The binder, a nanobody, covered a mostly helical surface of a bacterial AAA ATPase, where hydrophobic side chains lay among polar and charged ones beside a short stretch of strand. All structures and binding outcomes described here were computed, and none was measured.

Target sequence: MHELEALLGRLKMEHLSYQVESLLEQAAKEELNYREFLCRALQHEWSGRHQRGMESRLKQARLPWVKTLEQFDFSFQPGIDRKVVRELAGLAFVERSENVILLGPPGVGKTHLAVALGVKAADAGHRVLFMPLDRLIATLMKARQENRLERQLQQLSYARVLILDEIGYLPMNREEASLFFRLLNRRYEKASIILTSNKGFADWGEMFGDNVLATAILDRLLHHSTTLNIKGESYRLREKRKAGVLSKNLAPEHNEVPPEKTGQPG

Starting nanobody sequence: QLQLVESGGGLVQAGGSMRLSCAASGSISGLILGWHRQAPGKQRELVAAIGREVTLYDDSVKGRFTISRDNTKNTVYLQMNSLKVEDTAVYYCARIKVTEGIEIYWGQGTQVTVSS

Backbone model:
């Protein structure tokens, strides 16, 4: 027993080391053969390492909540292409450093899907960071003011998956849009962005206040991307109508699917 | 340096149509290109831009102008319909180069004059 504990310590198998006596007692009670015991012991260590790593990555991701794809109610959003969501859940887009763009009116589940894909990525061992766009812009502006912009951009580029929530609700000035562009440029073909917006791409020129800059931003985002346009009634508005808060239909009729990746890069 | 040469400008009556062409000295595949214009006494302004998957237009020309590209001919076009006197300007083809920042490389320009 002392020799086993010493070996587990040298191998840094701390999860197994903590439980080895209990596992031996359980194995004897269950009459496990040697192969069965070895599998169970190694699975215990693997699960402990995986759980600790996942917990750390989820904590570092700063998600507003932890929601999974399994918790998403697709019956409320029949316009969502579930095949596309399944493909995204496979995380090939992360391996290829491609982007995911979730468009649709407020309250249709864009942020839930973005967070759920982030949880999947963290579970798979990827660094994830969630940030509302206004917070991202404020962070970059402060870093520039404090002469540490390059360090801040490097830190934000370190996340393998960056989730940017609610892009385009408020317009950016030119300096803000330029800083956002610099971040996109550093991540281009090196890491993935998942972003949500209630604005179609045709409206992004107004959002950035400079059509040249908007063109450059969209080029970097869309070159290698999957766009999912979520049409349908807002879940939040639907809940308010059930409660009698809203008496009038407020359906936004023109959150149209923007031109998504219908053209190939040249 | 990629060179851009505009053609197709001239005089046209209000309400008329005109097509500008921009021939590039090399491949334009994957590049972001645009048309800018400069009216007398005014600053140069973007009219339309075209990337790999996106086109953007200034509000003053939406629905009237169409930017397009033919990568096999290394050429960018601006189809201008329903021309107004206010569209009178020198029109420049531009390459929008994205590196650490955004740089714009200009052609020679071609004059478009819209008479009433």
């Amino acid at each position: 027993m002392h020799e086993l504990e010493a070996l587990l310590g040298r191998l840094k198998m701390e999860h197994l080391s903590y439980q080895v006596e209990s596992l031996l007692e359980q194995a004897a009670k269950e009459e496990l053969n040697y192969r069965e015991f070895l599998c169970r012991a190694l699975q215990h260590e693997w699960s402990g390492r995986h759980q600790r790593g996942m917990e750390s990555r989820l904590k570092q991701a700063r998600l507003p909540w932890v929601k999974t794809l399994e918790q998403f109610d697709f019956s409320f959003q029949p316009g969502i292409d579930r095949k596309v969501v399944r493909e995204l859940a496979g995380l090939a887009f992360v391996e290829r450093s491609e982007n995911v763009i979730l468009l649709g009116p407020p309250g249709v589940g864009k942020t839930h899907l973005a967070v759920a894909l982030g949880v999947k990525a963290a579970d798979a061992g990827h660094r994830v960071l969630f940030m509302p766009l206004d917070r991202l812009i404020a962070t970059l502006m402060k870093a520039r003011q404090e002469n540490r912009l390059e360090r801040q951009l490097q830190q934000l580029s370190y996340a393998r998956v960056l989730i940017l929530d609610e892009i385009g609700y408020l317009p950016m000035n030119r300096e803000e849009a330029s800083l956002f562009f610099r971040l996109l440029n550093r991540r281009y073909e090196k890491a993935s962005i998942i972003l949500t917006s209630n604005k179609g791409f045709a409206d992004w020129g107004e959002m950035f206040g400079d059509n040249v800059l908007a063109t450059a931003i969209l080029d970097r985002l869309l070159h290698h991307s999957t766009t999912l346009n979520i049409k349908g009634e807002s879940y939040r508005l639907r809940e308010k109508r059930k409660a009698g808060v809203l008496s009038k239909n407020l359906a936004p009729e023109h959150n149209e699917v923007p031109p998504e990746k219908t053209g190939q890069p040249g | 340096q990629l060179q851009l040469v505009e053609s197709g400008g001239g005089l046209v009556q209000a309400g008329g149509s005109m097509r500008l062409s921009c021939a590039a000295s090399g491949s334009i595949s994957g590049l972001i290109l645009g048309w800018h214009r400069q009216a007398p006494g005014k600053q140069r302004e973007l009219v339309a831009a075209i990337g790999r998957e996106v086109t953007l237009y200034d509000d003053s020309v939406k629905g009237r102008f169409t930017i397009s590209r033919d990568n096999t001919k290394n050429t960018v076009y601006l189809q201008m319909n329903s021309l107004k006197v206010e569209d009178t300007a020198v029109y420049y083809c531009a390459r929008i180069k994205v590196t650490e920042g955004i740089e714009i490389y200009w052609g020679q320009g071609t004059q478009v004059t819209v008479s009433s």

Numbering runs sequentially along each chain, without an antibody scheme, and every residue named above 116 belongs to the target. The site centered on target residues N211 to H223. In the starting model, the binder's CDR3 loop lay against F181, V212, L213, A216 and R220, its CDR2 region ran from N211 to H223, and CDR1 met D219. Each round made one substitution in the template, the best design up to that point.

## Round 1: R52Y

R52Y in CDR2 ranked worse than the starting design. The arginine had rested against target H223 and hydrogen-bonded to it, whereas tyrosine only grazed it. The rigid ring probably could not reproduce the reach of the flexible arginine.

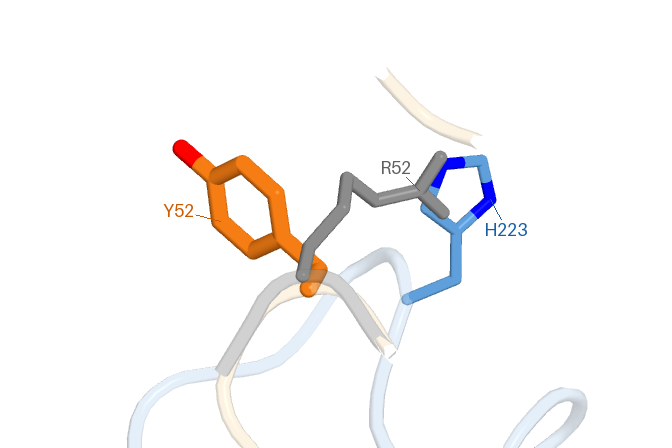
R52Y near target H223, with the old binder laid onto the new pose, the old side chain in gray, the new one in orange and target residues in blue. In every panel, a dashed line is a polar contact in that particular model; some don't hold up in repeat predictions, and the text doesn't count them.

## Round 2: E53R

Predicted binding improved with E53R in CDR2, and this variant became the template. Glutamate had leaned on target K261, outside the main site. Arginine instead lay against L222 and hydrogen-bonded to the backbone of S225, while binder L56 gained contact with G205. A long hydrogen-bond donor appeared well suited to reaching the strand.

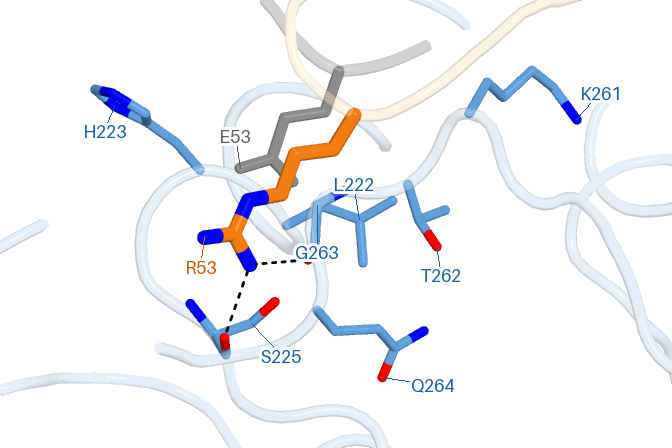
E53R with target L222, H223, S225 and K261.

## Round 3: I96V

The CDR3 substitution I96V ranked far worse. Isoleucine had only brushed target V212 and T215, and valine sat more closely against V212, so the local contacts did not explain the drop. Binder T99 lost its backbone hydrogen bond to N185, which may indicate a disturbance further along the loop.

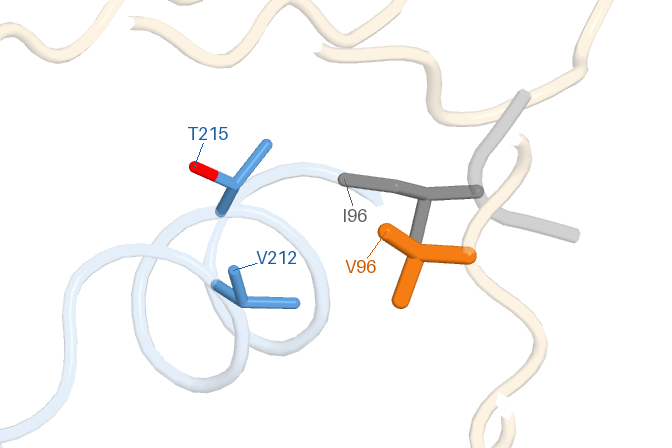
I96V with target V212 and T215.

## Round 4: V98Y

V98Y, also in CDR3, underperformed by a wide margin in silico. Tyrosine kept valine's contacts with target F181, A216 and R220, including the backbone hydrogen bond to R220, and added a hydrogen bond to D219. Binder I32 gained contact with T215, while L56 left G205. These changes offered no clear cause, although the large ring may have been costly to fit between the helices.

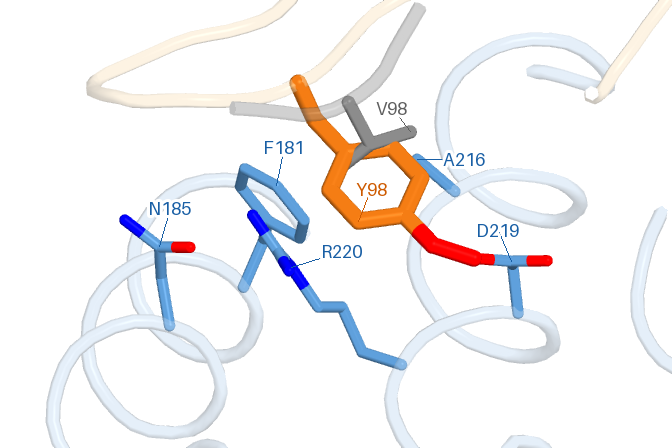
V98Y among target F181, N185, A216, D219 and R220.

## Round 5: D58T

D58T, at the end of CDR2, was computed to be unfavorable. Aspartate had hydrogen-bonded to target N211, which threonine scarcely reached. Binder I32 gained contacts with T215 and A216, and R52 a backbone hydrogen bond to D219, but V98 and I102 parted from A216 and L56 from G205. The gains apparently did not cover the losses.

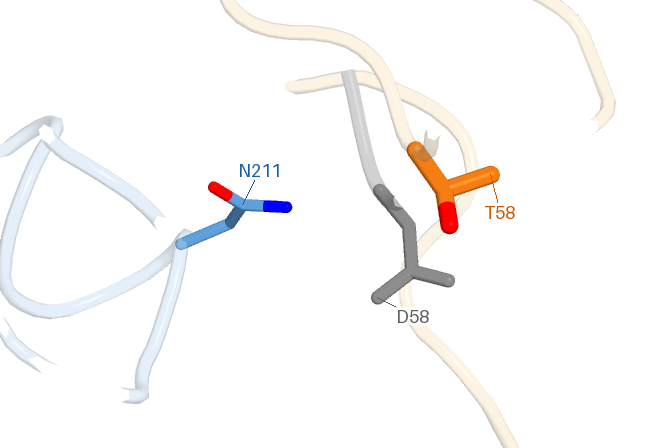
D58T beside target N211.

## Round 6: D58G

With D58G, predicted binding was greatly reduced. The hydrogen bond to target N211 again gave way to a marginal contact. Both results at this position suggested that the carboxylate was a useful partner for the asparagine, and glycine may also have loosened the backbone.

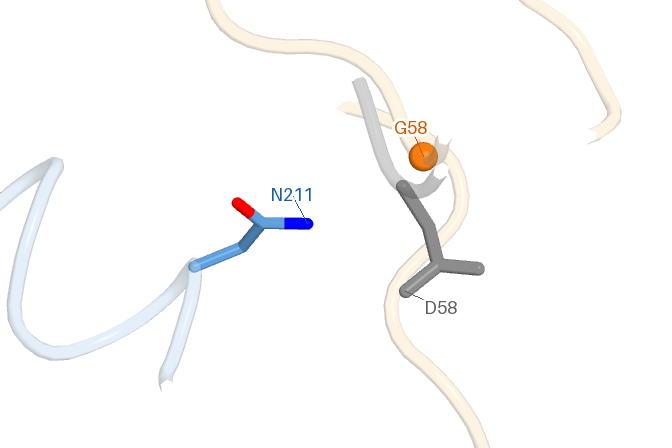
D58G beside target N211.

## Round 7: R53W

R53W ranked worse than the template. Tryptophan lay against target L222 and H223 but lacked arginine's hydrogen bond to the S225 backbone. The binder shifted, bringing I32 to T215, V54 to F201, and L56 to A202 in place of G205. Aromatic bulk seemed a poor exchange for a polar link to the strand.

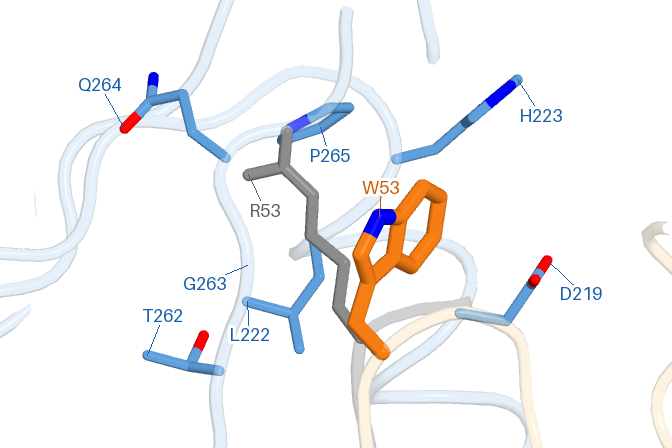
R53W with target D219, L222, H223 and T262 to P265.

## Round 8: T55H

The CDR2 substitution T55H was computed to be strongly unfavorable. Threonine had made no consistent target contact, and histidine only skimmed E256, outside the main site. The binder's pose moved, but the contacts left the size of the penalty unexplained.

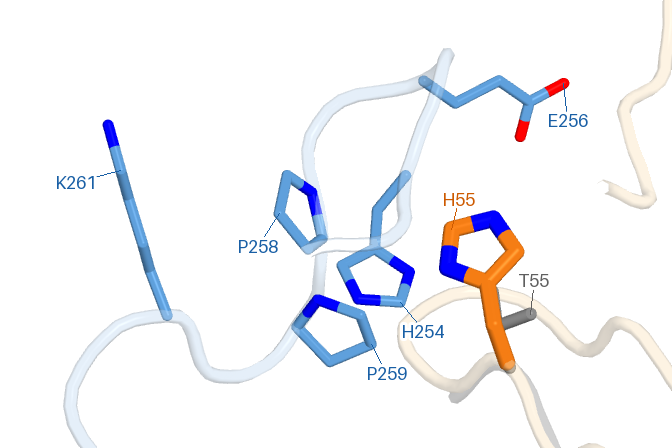
T55H near target H254, E256, P258, P259 and K261.

## Round 9: L56D

L56D ranked far worse. Leucine had rested on target G205, N211 and A214, whereas the aspartate variant could not be placed reliably on the target. A charged group would probably be costly to bury on a patch that offered no compensating positive charge.

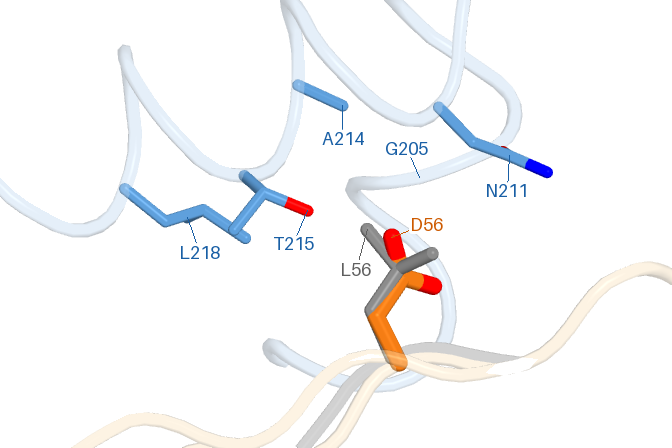
L56D laid onto the template's pose, with target G205, N211, A214, T215 and L218.

## Round 10: T55I

T55I left predicted binding essentially unchanged and was not carried forward. Although the pose shifted, neither side chain engaged the target consistently. Both are branched at the beta carbon, unlike histidine, so the preference here may have reflected the binder's own conformation.

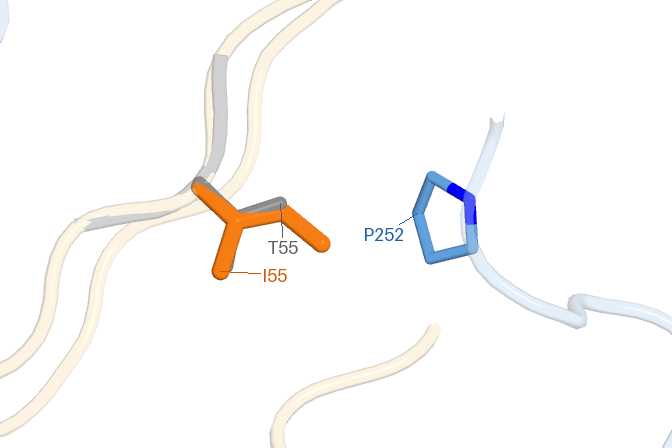
T55I near target P252, with the old binder laid onto the new pose.

## Round 11: I32V

In CDR1, I32V underperformed severely in silico. Isoleucine had lain against target D219, and with valine no dependable binding pose emerged. Valine is only one carbon smaller, suggesting that this position needed the full reach of isoleucine.

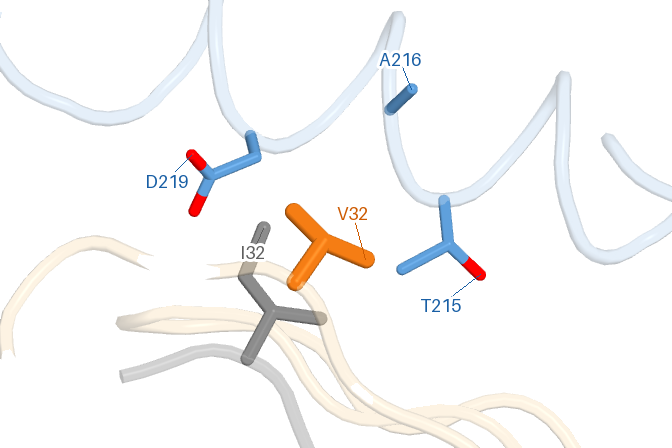
I32V with target T215, A216 and D219.

## Round 12: G51V

G51V in CDR2 outperformed the template in silico and was carried forward alongside E53R. Glycine had made no consistent contact, while valine settled against target T215, L218 and D219, probably filling a gap along the helix.

The surrounding contacts rearranged. Binder I32 gained T215 as A49 lost it, R52 gained L222 but lost its hydrogen bond to H223, and R53 exchanged its hydrogen bond to the S225 backbone for one to T227.

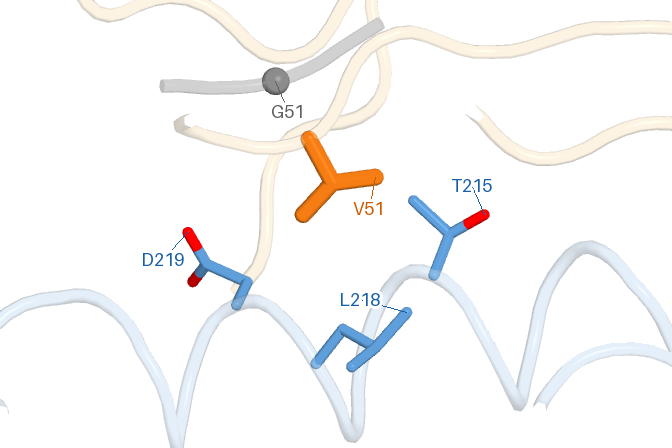
G51V with target T215, L218 and D219.

## Round 13: I104L

I104L in CDR3 ranked level with the new template and was not retained. Isoleucine had rested against target V212, which leucine only brushed, suggesting that close packing here contributed little.

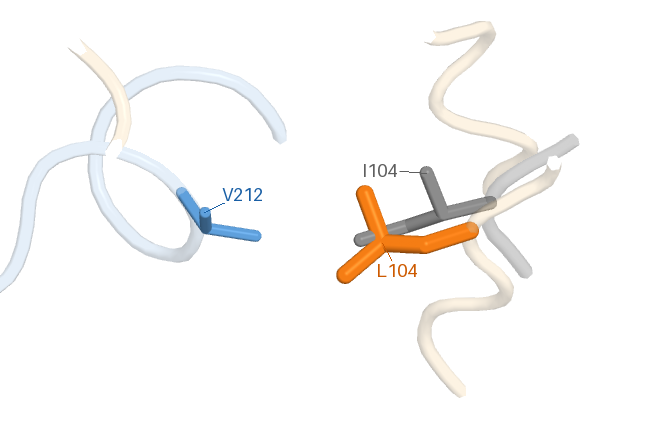
I104L beside target V212.

## Round 14: I102Y

The CDR3 substitution I102Y was computed to be roughly neutral, and the template kept isoleucine. Tyrosine preserved the contacts with target V212 and L213 but not those with F181 and A216. Binder L56 gained T215 as I32 lost it, and framework residue L46 lost a backbone hydrogen bond to N211. The ring's broad hydrophobic face may have offset these losses.

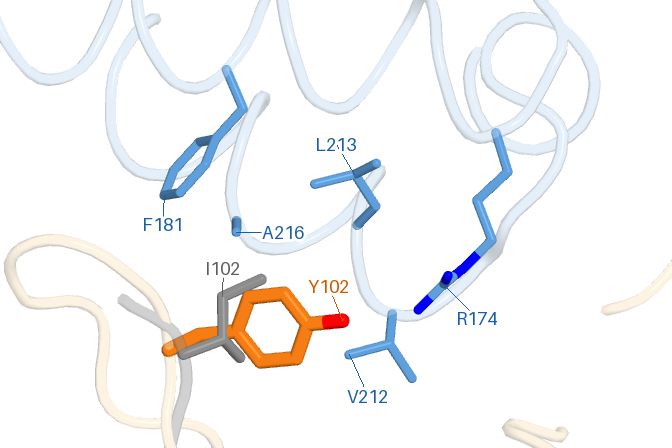
I102Y among target R174, F181, V212, L213 and A216.

## Round 15: L56N

L56N reduced predicted binding. In this template, leucine had lain against target A214 and L218. Asparagine instead hydrogen-bonded to T215 and the N211 backbone, and binder I32 lost contact with T215. Together with L56D, this suggested that nonpolar packing was worth more here than polar interactions.

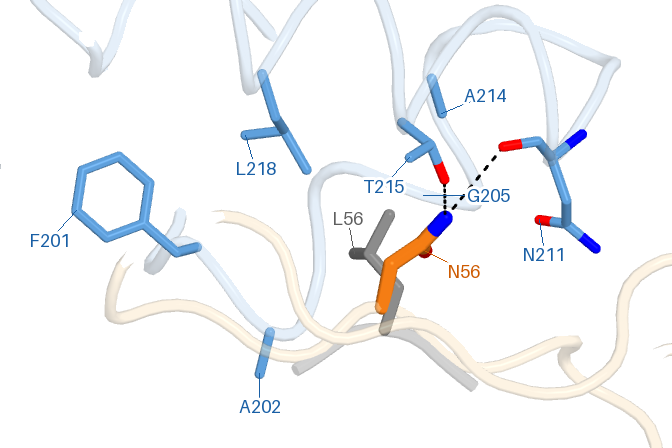
L56N with target N211, A214, T215, L218 and their neighbors.

## The final design and the target's preferences

The best design was the round 12 variant, which carried E53R and G51V. It ranked far better than the starting nanobody, and its interface was predicted with confidence.

Final sequence: QLQLVESGGGLVQAGGSMRLSCAASGSISGLILGWHRQAPGKQRELVAAIVRRVTLYDDSVKGRFTISRDNTKNTVYLQMNSLKVEDTAVYYCARIKVTEGIEIYWGQGTQVTVSS

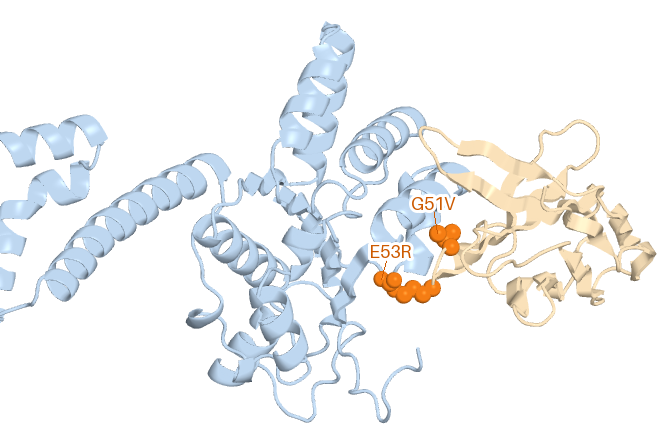
The final complex, with the target in pale blue, the binder in pale orange and the substituted side chains V51 and R53 as orange spheres.

The predictions favored a binder that covered the target's helical face with closely fitted aliphatic side chains: I32 against T215 and D219, V51 against T215, L218 and D219, L56 against A214 and L218, and a compact V98 among F181, A216 and R220. Isoleucine was also preferred to valine at binder position 96. Around this core, they favored hydrogen-bonding residues: R52 beside H223, where it formed a salt bridge with D219 in the final model, R53 reaching S225 and T227, and D58 paired with N211.

The predictions disfavored shortening I32 or I96, placing polar or acidic groups at position 56, and removing the carboxylate at 58. They also went against the aromatic residues tried at 52, 53, 55 and 98, whereas T55I, I102Y and I104L were tolerated without gain. New hydrogen bonds did not rescue substitutions in the core, where the computed gain came from adding a small hydrophobic side chain in place of glycine.